# Shaping a nanobody against an IraD/Gp25-like protein

A tryptophan, bearing the largest side chain a protein can offer, sits on a helical stretch of our target, an IraD/Gp25-like domain-containing protein from Gammaproteobacteria. The rest of the site mixes hydrophobic and charged helical residues with a neighbouring patch of strand.

The target's sequence is: MIYSTTLYGEGRNATLKEDIKQSLFLIIFTGKGERIYLPDYGADALSYIDKPQWEQQRLIVSIAESVRKYEPRVSIDSLEVVSSSLKDGIIAIQAVYEIVSTGELITENFTNK

The binder, a nanobody of 119 residues, starts as: DVQLVESGGGLVQAGGSLRLSCAASGFAVDDYFMYWGRQAPGKGREWVSGIDRGSNFRAYASSVKGRFTISRDNAKNTLYLQMNNLKPEDTALYYCAKLNNYYFDNNYWGQGTQVTVSS

Structure prediction before any mutation:
Amino acid sequence: MIYSTTLYGEGRNATLKEDIKQSLFLIIFTGKGERIYLPDYGADALSYIDKPQWEQQRLIVSIAESVRKYEPRVSIDSLEVVSSSLKDGIIAIQAVYEIVSTGELITENFTNK
Amino acid sequence: DVQLVESGGGLVQAGGSLRLSCAASGFAVDDYFMYWGRQAPGKGREWVSGIDRGSNFRAYASSVKGRFTISRDNAKNTLYLQMNNLKPEDTALYYCAKLNNYYFDNNYWGQGTQVTVSS
Repeated sequence: MIYSTTLYGEGRNATLKEDIKQSLFLIIFTGKGERIYLPDYGADALSYIDKPQWEQQRLIVSIAESVRKYEPRVSIDSLEVVSSSLKDGIIAIQAVYEIVSTGELITENFTNK
Repeated sequence: DVQLVESGGGLVQAGGSLRLSCAASGFAVDDYFMYWGRQAPGKGREWVSGIDRGSNFRAYASSVKGRFTISRDNAKNTLYLQMNNLKPEDTALYYCAKLNNYYFDNNYWGQGTQVTVSS
């Protein structure tokens, strides 16, 4: 946003945080191959709703690898699948991440509903 | 020539602590995503905690978060699991595993070490 240069400080930081949150949401919930030019983009968290708990380590690895490659503005500190309900079609992931440019540590929950 | 040897299991009362070790050979533990899994009698496998290659990123199953801490010592090529505030439901055979990357669905893992938590 060109005029956002007038949002230095808090405004710019808030816009950065919101943009990063959206980027992480897309990484977590976009399926691999959905982005034609980036076939390894995304972790497809929805595909894990009906999988046994053992498969959560694959989802966690897939998120971490996609973030490392496609969202360099953050460093993931931790990931946890905090709920998964086949009955309700819900999966929720808690991420703790550091914004590299500011050093700020953020805790955020990402869910499909 | 890849080898993972777990140790540090034992019998402990509820509320107690144990530290598990996983000595690795044939590869460097900081080059791979390493994790701990467990299997209780009569139950399926459960992944427990993982640590990413070359970074401080750590992941925990919700059932152990806040109680367990994964770490590694690259000089000793060893992975650790510090388990605090142990509960009877933590009773299981604990094993460490190596994952090459997310493109390979292979789990190379050791024989495991038994943890038994009495109430």

Every structure and binding effect we discuss is inferred by computation, and none has been observed in an experiment. Residues are numbered sequentially along each chain, with no antibody numbering scheme.

## The helical face and the strand beside it

Does F33V, in the binder's CDR1 loop, compromise predicted binding relative to the starting design? Yes, severely. The binder's Phe33 rests against the target's Val61, whereas with valine the nanobody has no reliable placement on the target. Valine is also hydrophobic but much shorter, so it probably cannot fill the same space. We keep Phe33.

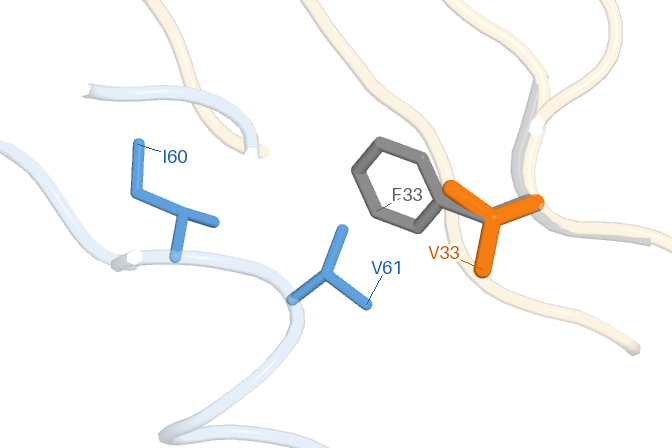
F33V is laid onto the earlier design's pose, with the old side chain in gray, the new one in orange, and the target's Ile60 and Val61 in blue. These views use one predicted model apiece and draw its polar contacts as dashes; the description keeps to bonds found in a majority of the models.

Could you say whether, after Y35M in the same loop, the binder should attach better than before? No, it is predicted to attach less well. The binder's Tyr35 lies against the target's Trp54, our opening tryptophan, and Gln57. The methionine design settles into no trustworthy arrangement, so we can only infer that a flat ring suits these neighbours better than a flexible chain. Tyr35 stays.

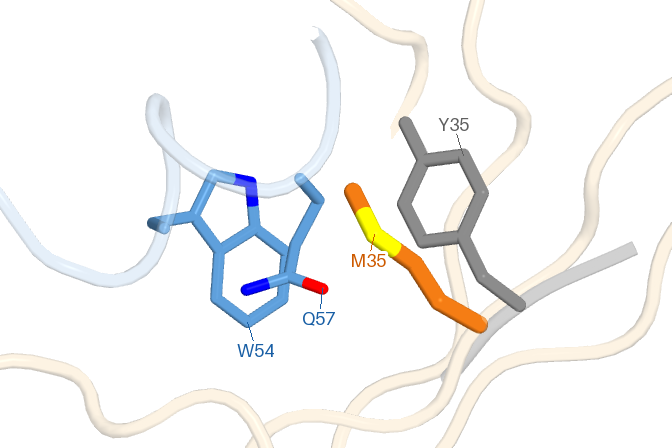
Y35M is shown with the target's Trp54 and Gln57.

What is the computed effect of R53E, in CDR2, on binding? Negative. The binder's Arg53 forms a salt bridge with the target's Glu65, although it also sits near the target's positive Arg68. Reversing the charge would sacrifice that bridge and could repel Glu65, but the new complex is too uncertain to show whether this happens. We retain the arginine.

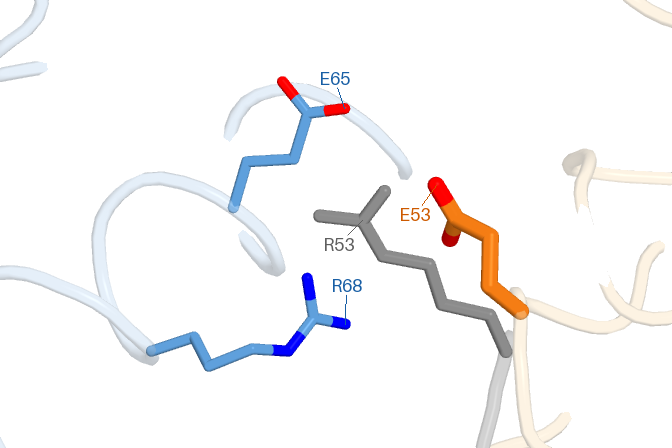
R53E is shown with the target's Glu65 and Arg68.

Can you tell me whether F57Y, also in CDR2, loses or gains predicted affinity relative to the best design so far? It loses a great deal. The binder's Phe57 nestles between the target's helical Ile60 and Ala64 and its strand residues Ile76, Asp77, Ser78 and Leu79. Tyrosine adds only a hydroxyl, yet no convincing binding mode remains. Perhaps that group finds neither room nor a hydrogen-bond partner, and we set the mutation aside.

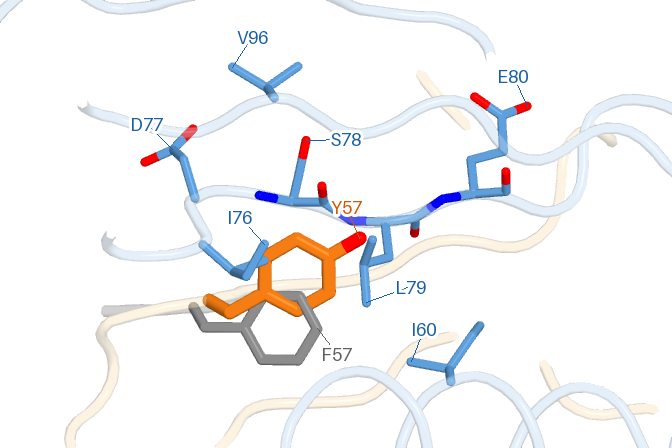
F57Y is laid onto the earlier design's pose, among target residues including Ile60 and Ile76 through Glu80.

In your opinion, does D105L, in CDR3, push the modelled affinity up or down? Down. The binder's Asp105 makes a salt bridge with the target's Arg58. Leucine has no charge to offer, which is a likely reason, though this design's own contacts cannot be read with confidence. The starting design is still the best so far.

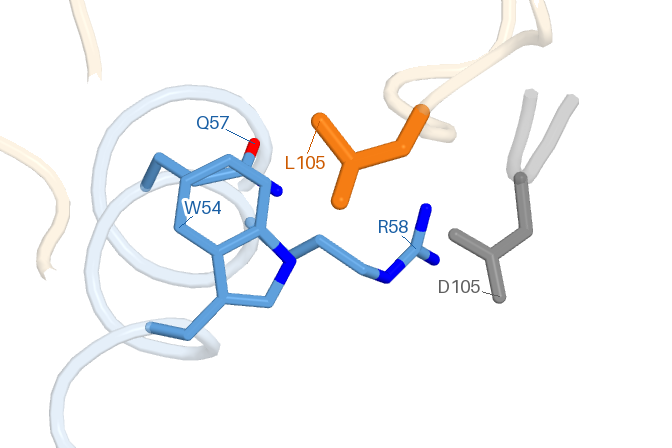
D105L is laid onto the earlier design's pose, beside the target's Trp54, Gln57 and Arg58.

## Around the target's Glu65 and Arg68

Does D52Y, in CDR2, compromise predicted binding relative to the best design so far? No, it is an improvement. The binder's Asp52 has a salt bridge with the target's Arg68, but lies close to the like charge of the target's Glu65. Tyrosine instead packs against both of these and the target's Ala64, and hydrogen-bonds to Glu65. Elsewhere, the binder's Phe104 gains a backbone hydrogen bond with the target's Arg58.

Giving up a salt bridge can apparently pay when the replacement relieves a repulsion and covers more surface. We carry D52Y forward.

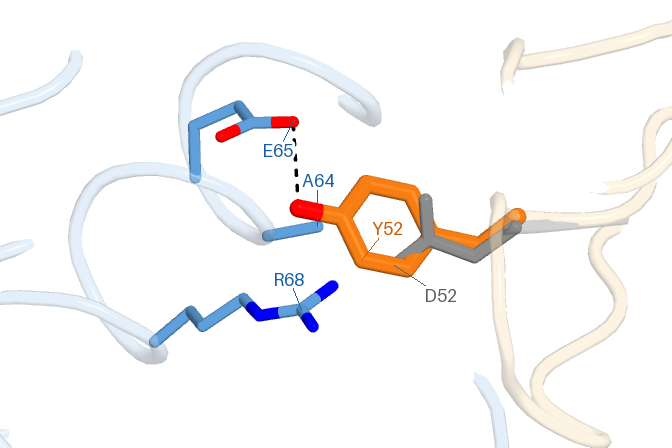
D52Y is shown with the target's Ala64, Glu65 and Arg68.

## The hydrophobic centre and its rim

Would you say that after F57L, in CDR2, the binder should attach better than before? No, it is predicted to attach far less well. The ring of the binder's Phe57 still spans the target's helix and strand, and with leucine the nanobody's position becomes uncertain. This design seems to depend on the ring's broad contact, so we continue with D52Y alone.

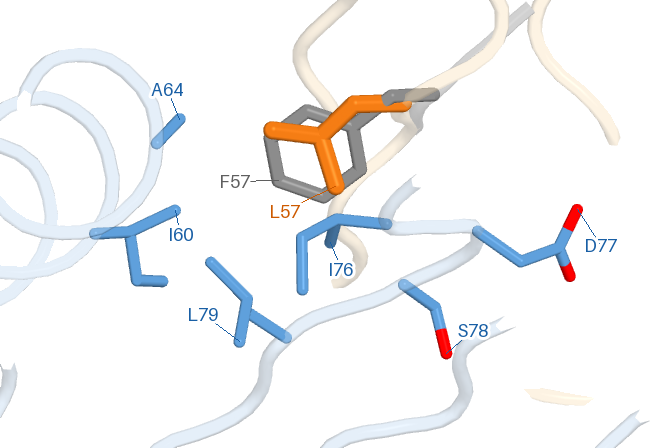
F57L is shown with the target's Ile60, Ala64 and Ile76 through Leu79.

What does F33W, in CDR1, do for computed binding? Positive. Where the binder's Phe33 meets the target's Val61, tryptophan also reaches the target's Ile60 and hydrogen-bonds to its Gln57. An indole offers a wide hydrophobic face and an NH donor, which plausibly suits a greasy patch bordered by an amide.

The binder's Arg53 also begins to lean on the target's Arg68, while the backbone hydrogen bond made by the binder's Phe104 disappears. F33W joins D52Y in the best design so far.

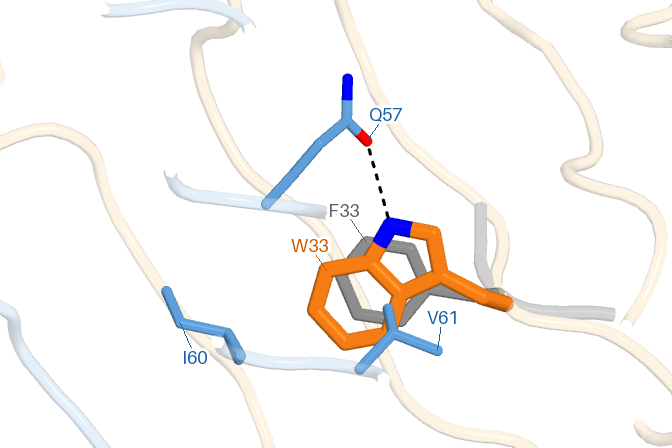
F33W is shown with the target's Gln57, Ile60 and Val61.

Who can tell me whether W33Y loses or gains predicted affinity against that design? It loses heavily. Tyrosine preserves the hydrogen bond to the target's Gln57 and the packing on Val61, but no longer reaches Ile60. Nearby, the binder's Tyr35, Trp47 and Tyr52 lose their packing against the target's Gln57, Ile60 and Arg68, respectively, although Trp47 gains packing against the target's Gln53. The hydrogen bond alone appears insufficient without the larger ring, and Trp33 stays.

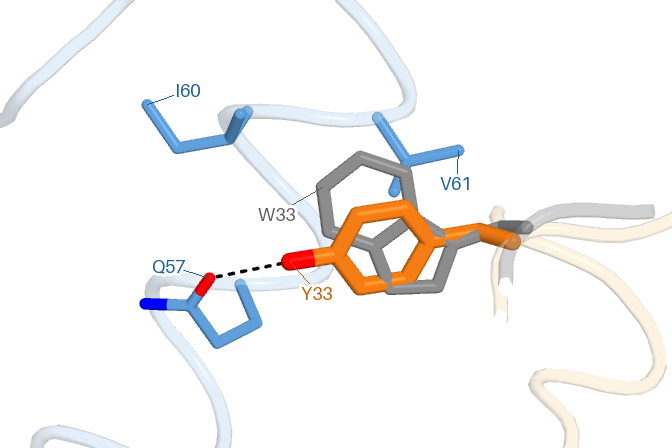
W33Y is shown with the target's Gln57, Ile60 and Val61.

Which way would you expect G54Q, in CDR2, to push the modelled affinity? Neither direction, it seems. The binder's Gly54 has no lasting contact with the target, while glutamine hydrogen-bonds to the target's Arg68. That bond may only repay the cost of restraining a flexible side chain and displacing water. We keep the glycine.

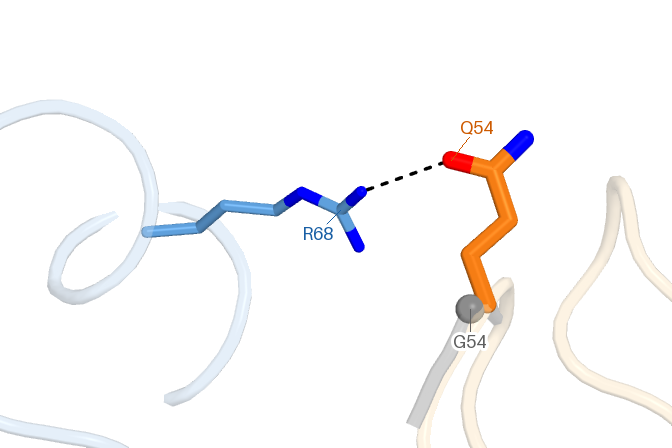
G54Q is shown with the target's Arg68.

Does F57L compromise predicted binding when the binder carries both Tyr52 and Trp33? No, here it improves it. The binder's Phe57 touches the target's Ile60, Ala64, Ile76, Ser78 and Leu79, whereas leucine keeps only Ile76. The binder's Trp33 adds packing against the target's Gln57, but the contacts do not readily explain the gain.

Recall that the same mutation fares badly alongside Phe33. The two backgrounds differ only by F33W, so the predicted preference at position 57 depends on position 33. Possibly the tryptophan, by covering the target's Ile60, makes the phenylalanine ring dispensable. We carry F57L forward.

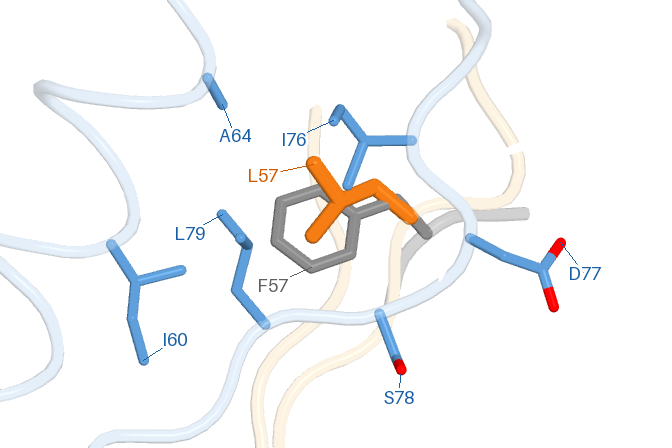
F57L is shown beside the target's Ile60, Ala64 and Ile76 through Leu79.

Could you say whether the binder should attach better after L57G? No, its predicted attachment is far weaker. The binder's Leu57 rests on the target's Ile76, and glycine leaves the complex without a dependable arrangement. Removing the side chain would erase that hydrophobic contact and may loosen the loop as well. Leu57 remains.

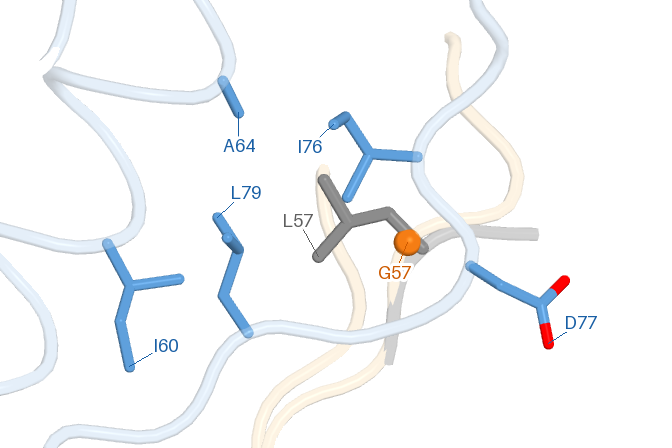
L57G is laid onto the earlier design's pose, with the target's Ile60, Ala64, Ile76, Asp77 and Leu79.

## The charged flanks of the helix

What is the effect of D105Q, in CDR3, on computed binding? Negative. The salt bridge from the binder's Asp105 to the target's Arg58 vanishes, and glutamine finds no stable partner. A new hydrogen bond between the binder's Trp47 and the target's Gln57 evidently does not compensate. Since both leucine and polar glutamine fall short here, the negative charge probably matters, and we keep Asp105.

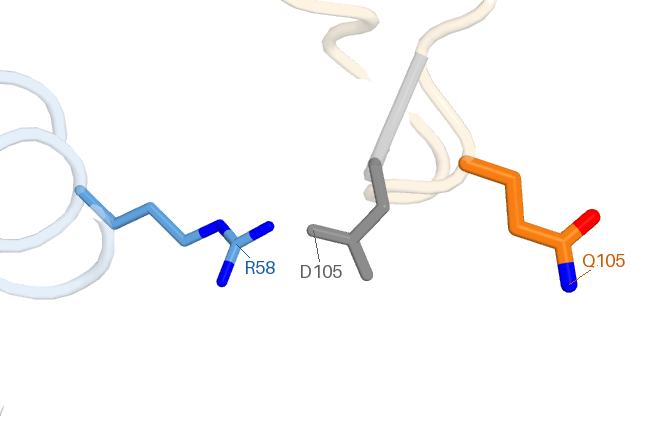
D105Q is shown with the target's Arg58.

Can you tell me whether R53I, in CDR2, loses or gains predicted affinity relative to the best design so far? It loses by a wide margin. At this stage the binder's Arg53 bridges to the target's Glu65 and, despite the like charge, packs against the target's Arg68 and shares a backbone hydrogen bond with it. Isoleucine merely grazes Arg68. The binder's Leu57 picks up the target's Ser78, but that seems a poor exchange, so Arg53 stays.

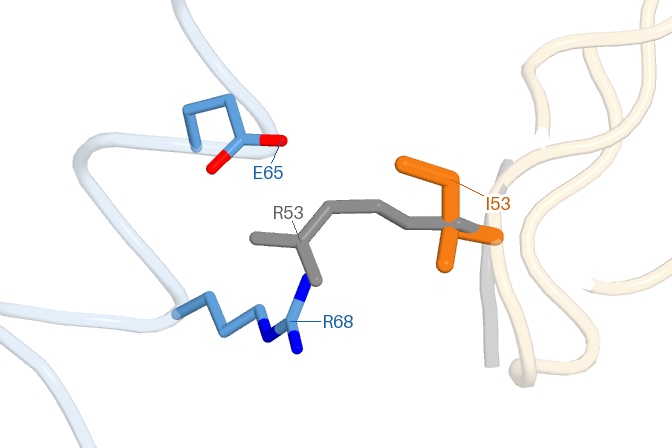
R53I is shown with the target's Glu65 and Arg68.

What is your view on R53D: does it push the modelled affinity up or down? Down. Aspartate forms a salt bridge with the target's Arg68 in place of arginine's bridge to Glu65. The binder's Leu57 gains packing on the target's Ser78, and its Phe104 on the target's Gln57 and Val61. However, the binder's Trp33 and Tyr52 slip away from the target's Ile60 and Ala64, respectively.

Neither the acids nor isoleucine can stand in for arginine, which suggests that its reach and its pairing with Glu65 are valuable. Again we keep it.

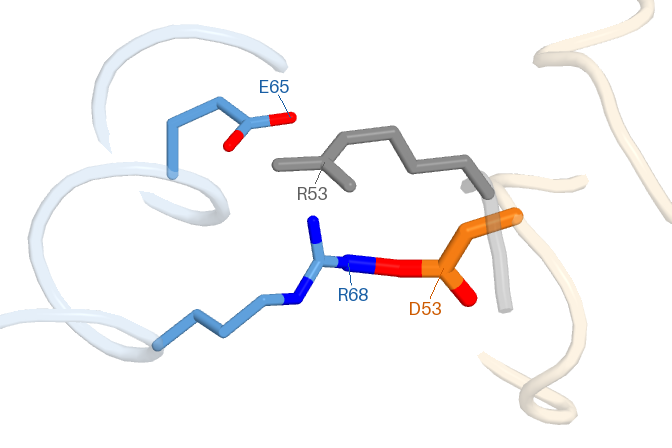
R53D is shown with the target's Glu65 and Arg68.

Does Y103F, in CDR3, compromise predicted binding relative to the best design so far? No, it roughly matches it. Either ring only brushes the target's Arg58, so the hydroxyl appears to contribute little. The binder keeps Tyr103.

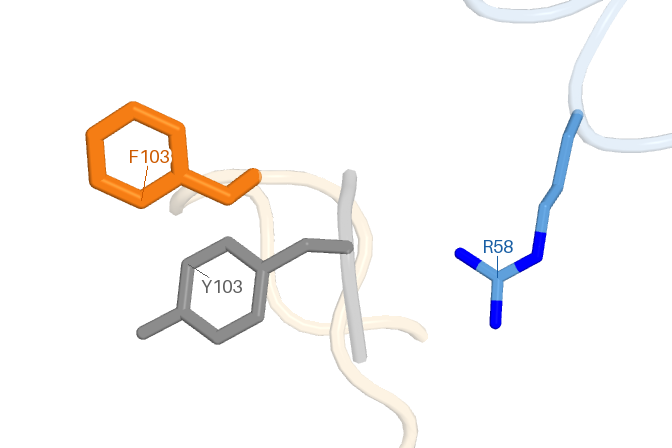
Y103F is shown with the target's Arg58.

## The whole interface

The best design overall combines F33W, D52Y and F57L. It is predicted to bind far better than the starting design, with moderate confidence in the modelled interface.

Its sequence is: DVQLVESGGGLVQAGGSLRLSCAASGFAVDDYWMYWGRQAPGKGREWVSGIYRGSNLRAYASSVKGRFTISRDNAKNTLYLQMNNLKPEDTALYYCAKLNNYYFDNNYWGQGTQVTVSS

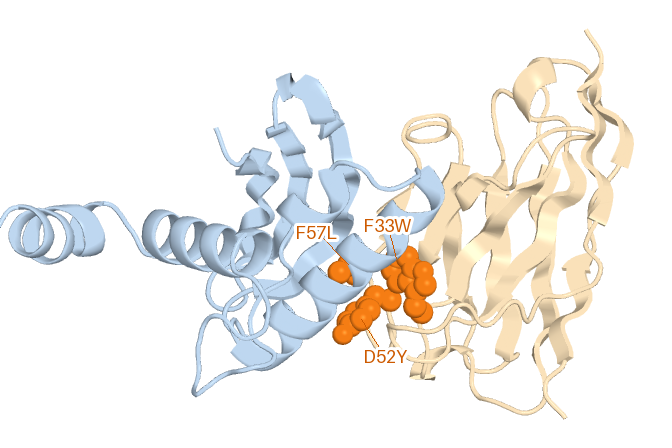
The final complex shows the target in pale blue and the binder in pale orange, with the side chains that differ from the start as orange spheres.

What, then, does this target want from a binder? The predictions favor large aromatic side chains that can also hydrogen-bond along its helix: tryptophan at binder position 33, over the target's Gln57, Ile60 and Val61, and tyrosine at 52, over its Ala64, Glu65 and Arg68. On the flanks they favor arginine at 53, paired with the target's Glu65, and aspartate at 105, paired with the target's Arg58. Toward the target's Ile76, position 57 does best with a hydrophobic side chain, and leucine surpasses phenylalanine only with Trp33 present.

The target's Trp54 is met by the binder's Tyr35, which the predictions prefer to methionine, and by framework residues Arg45, Trp47 and Tyr95. At the strand, the binder's own Arg58 pairs backbone to backbone with the target's Asp77, and the binder's Lys65 forms a salt bridge with the target's Glu80. These framework contacts and the backbone pairing remain untested by mutation.

The predictions argue against smaller side chains at binder position 33, tyrosine or glycine at 57, an acid or isoleucine at 53, and a neutral residue at 105. They are indifferent to an added hydrogen bond at 54 or a lost hydroxyl at 103. They favor judging each side chain together with its neighbours, since the same mutation can hurt one design and help another.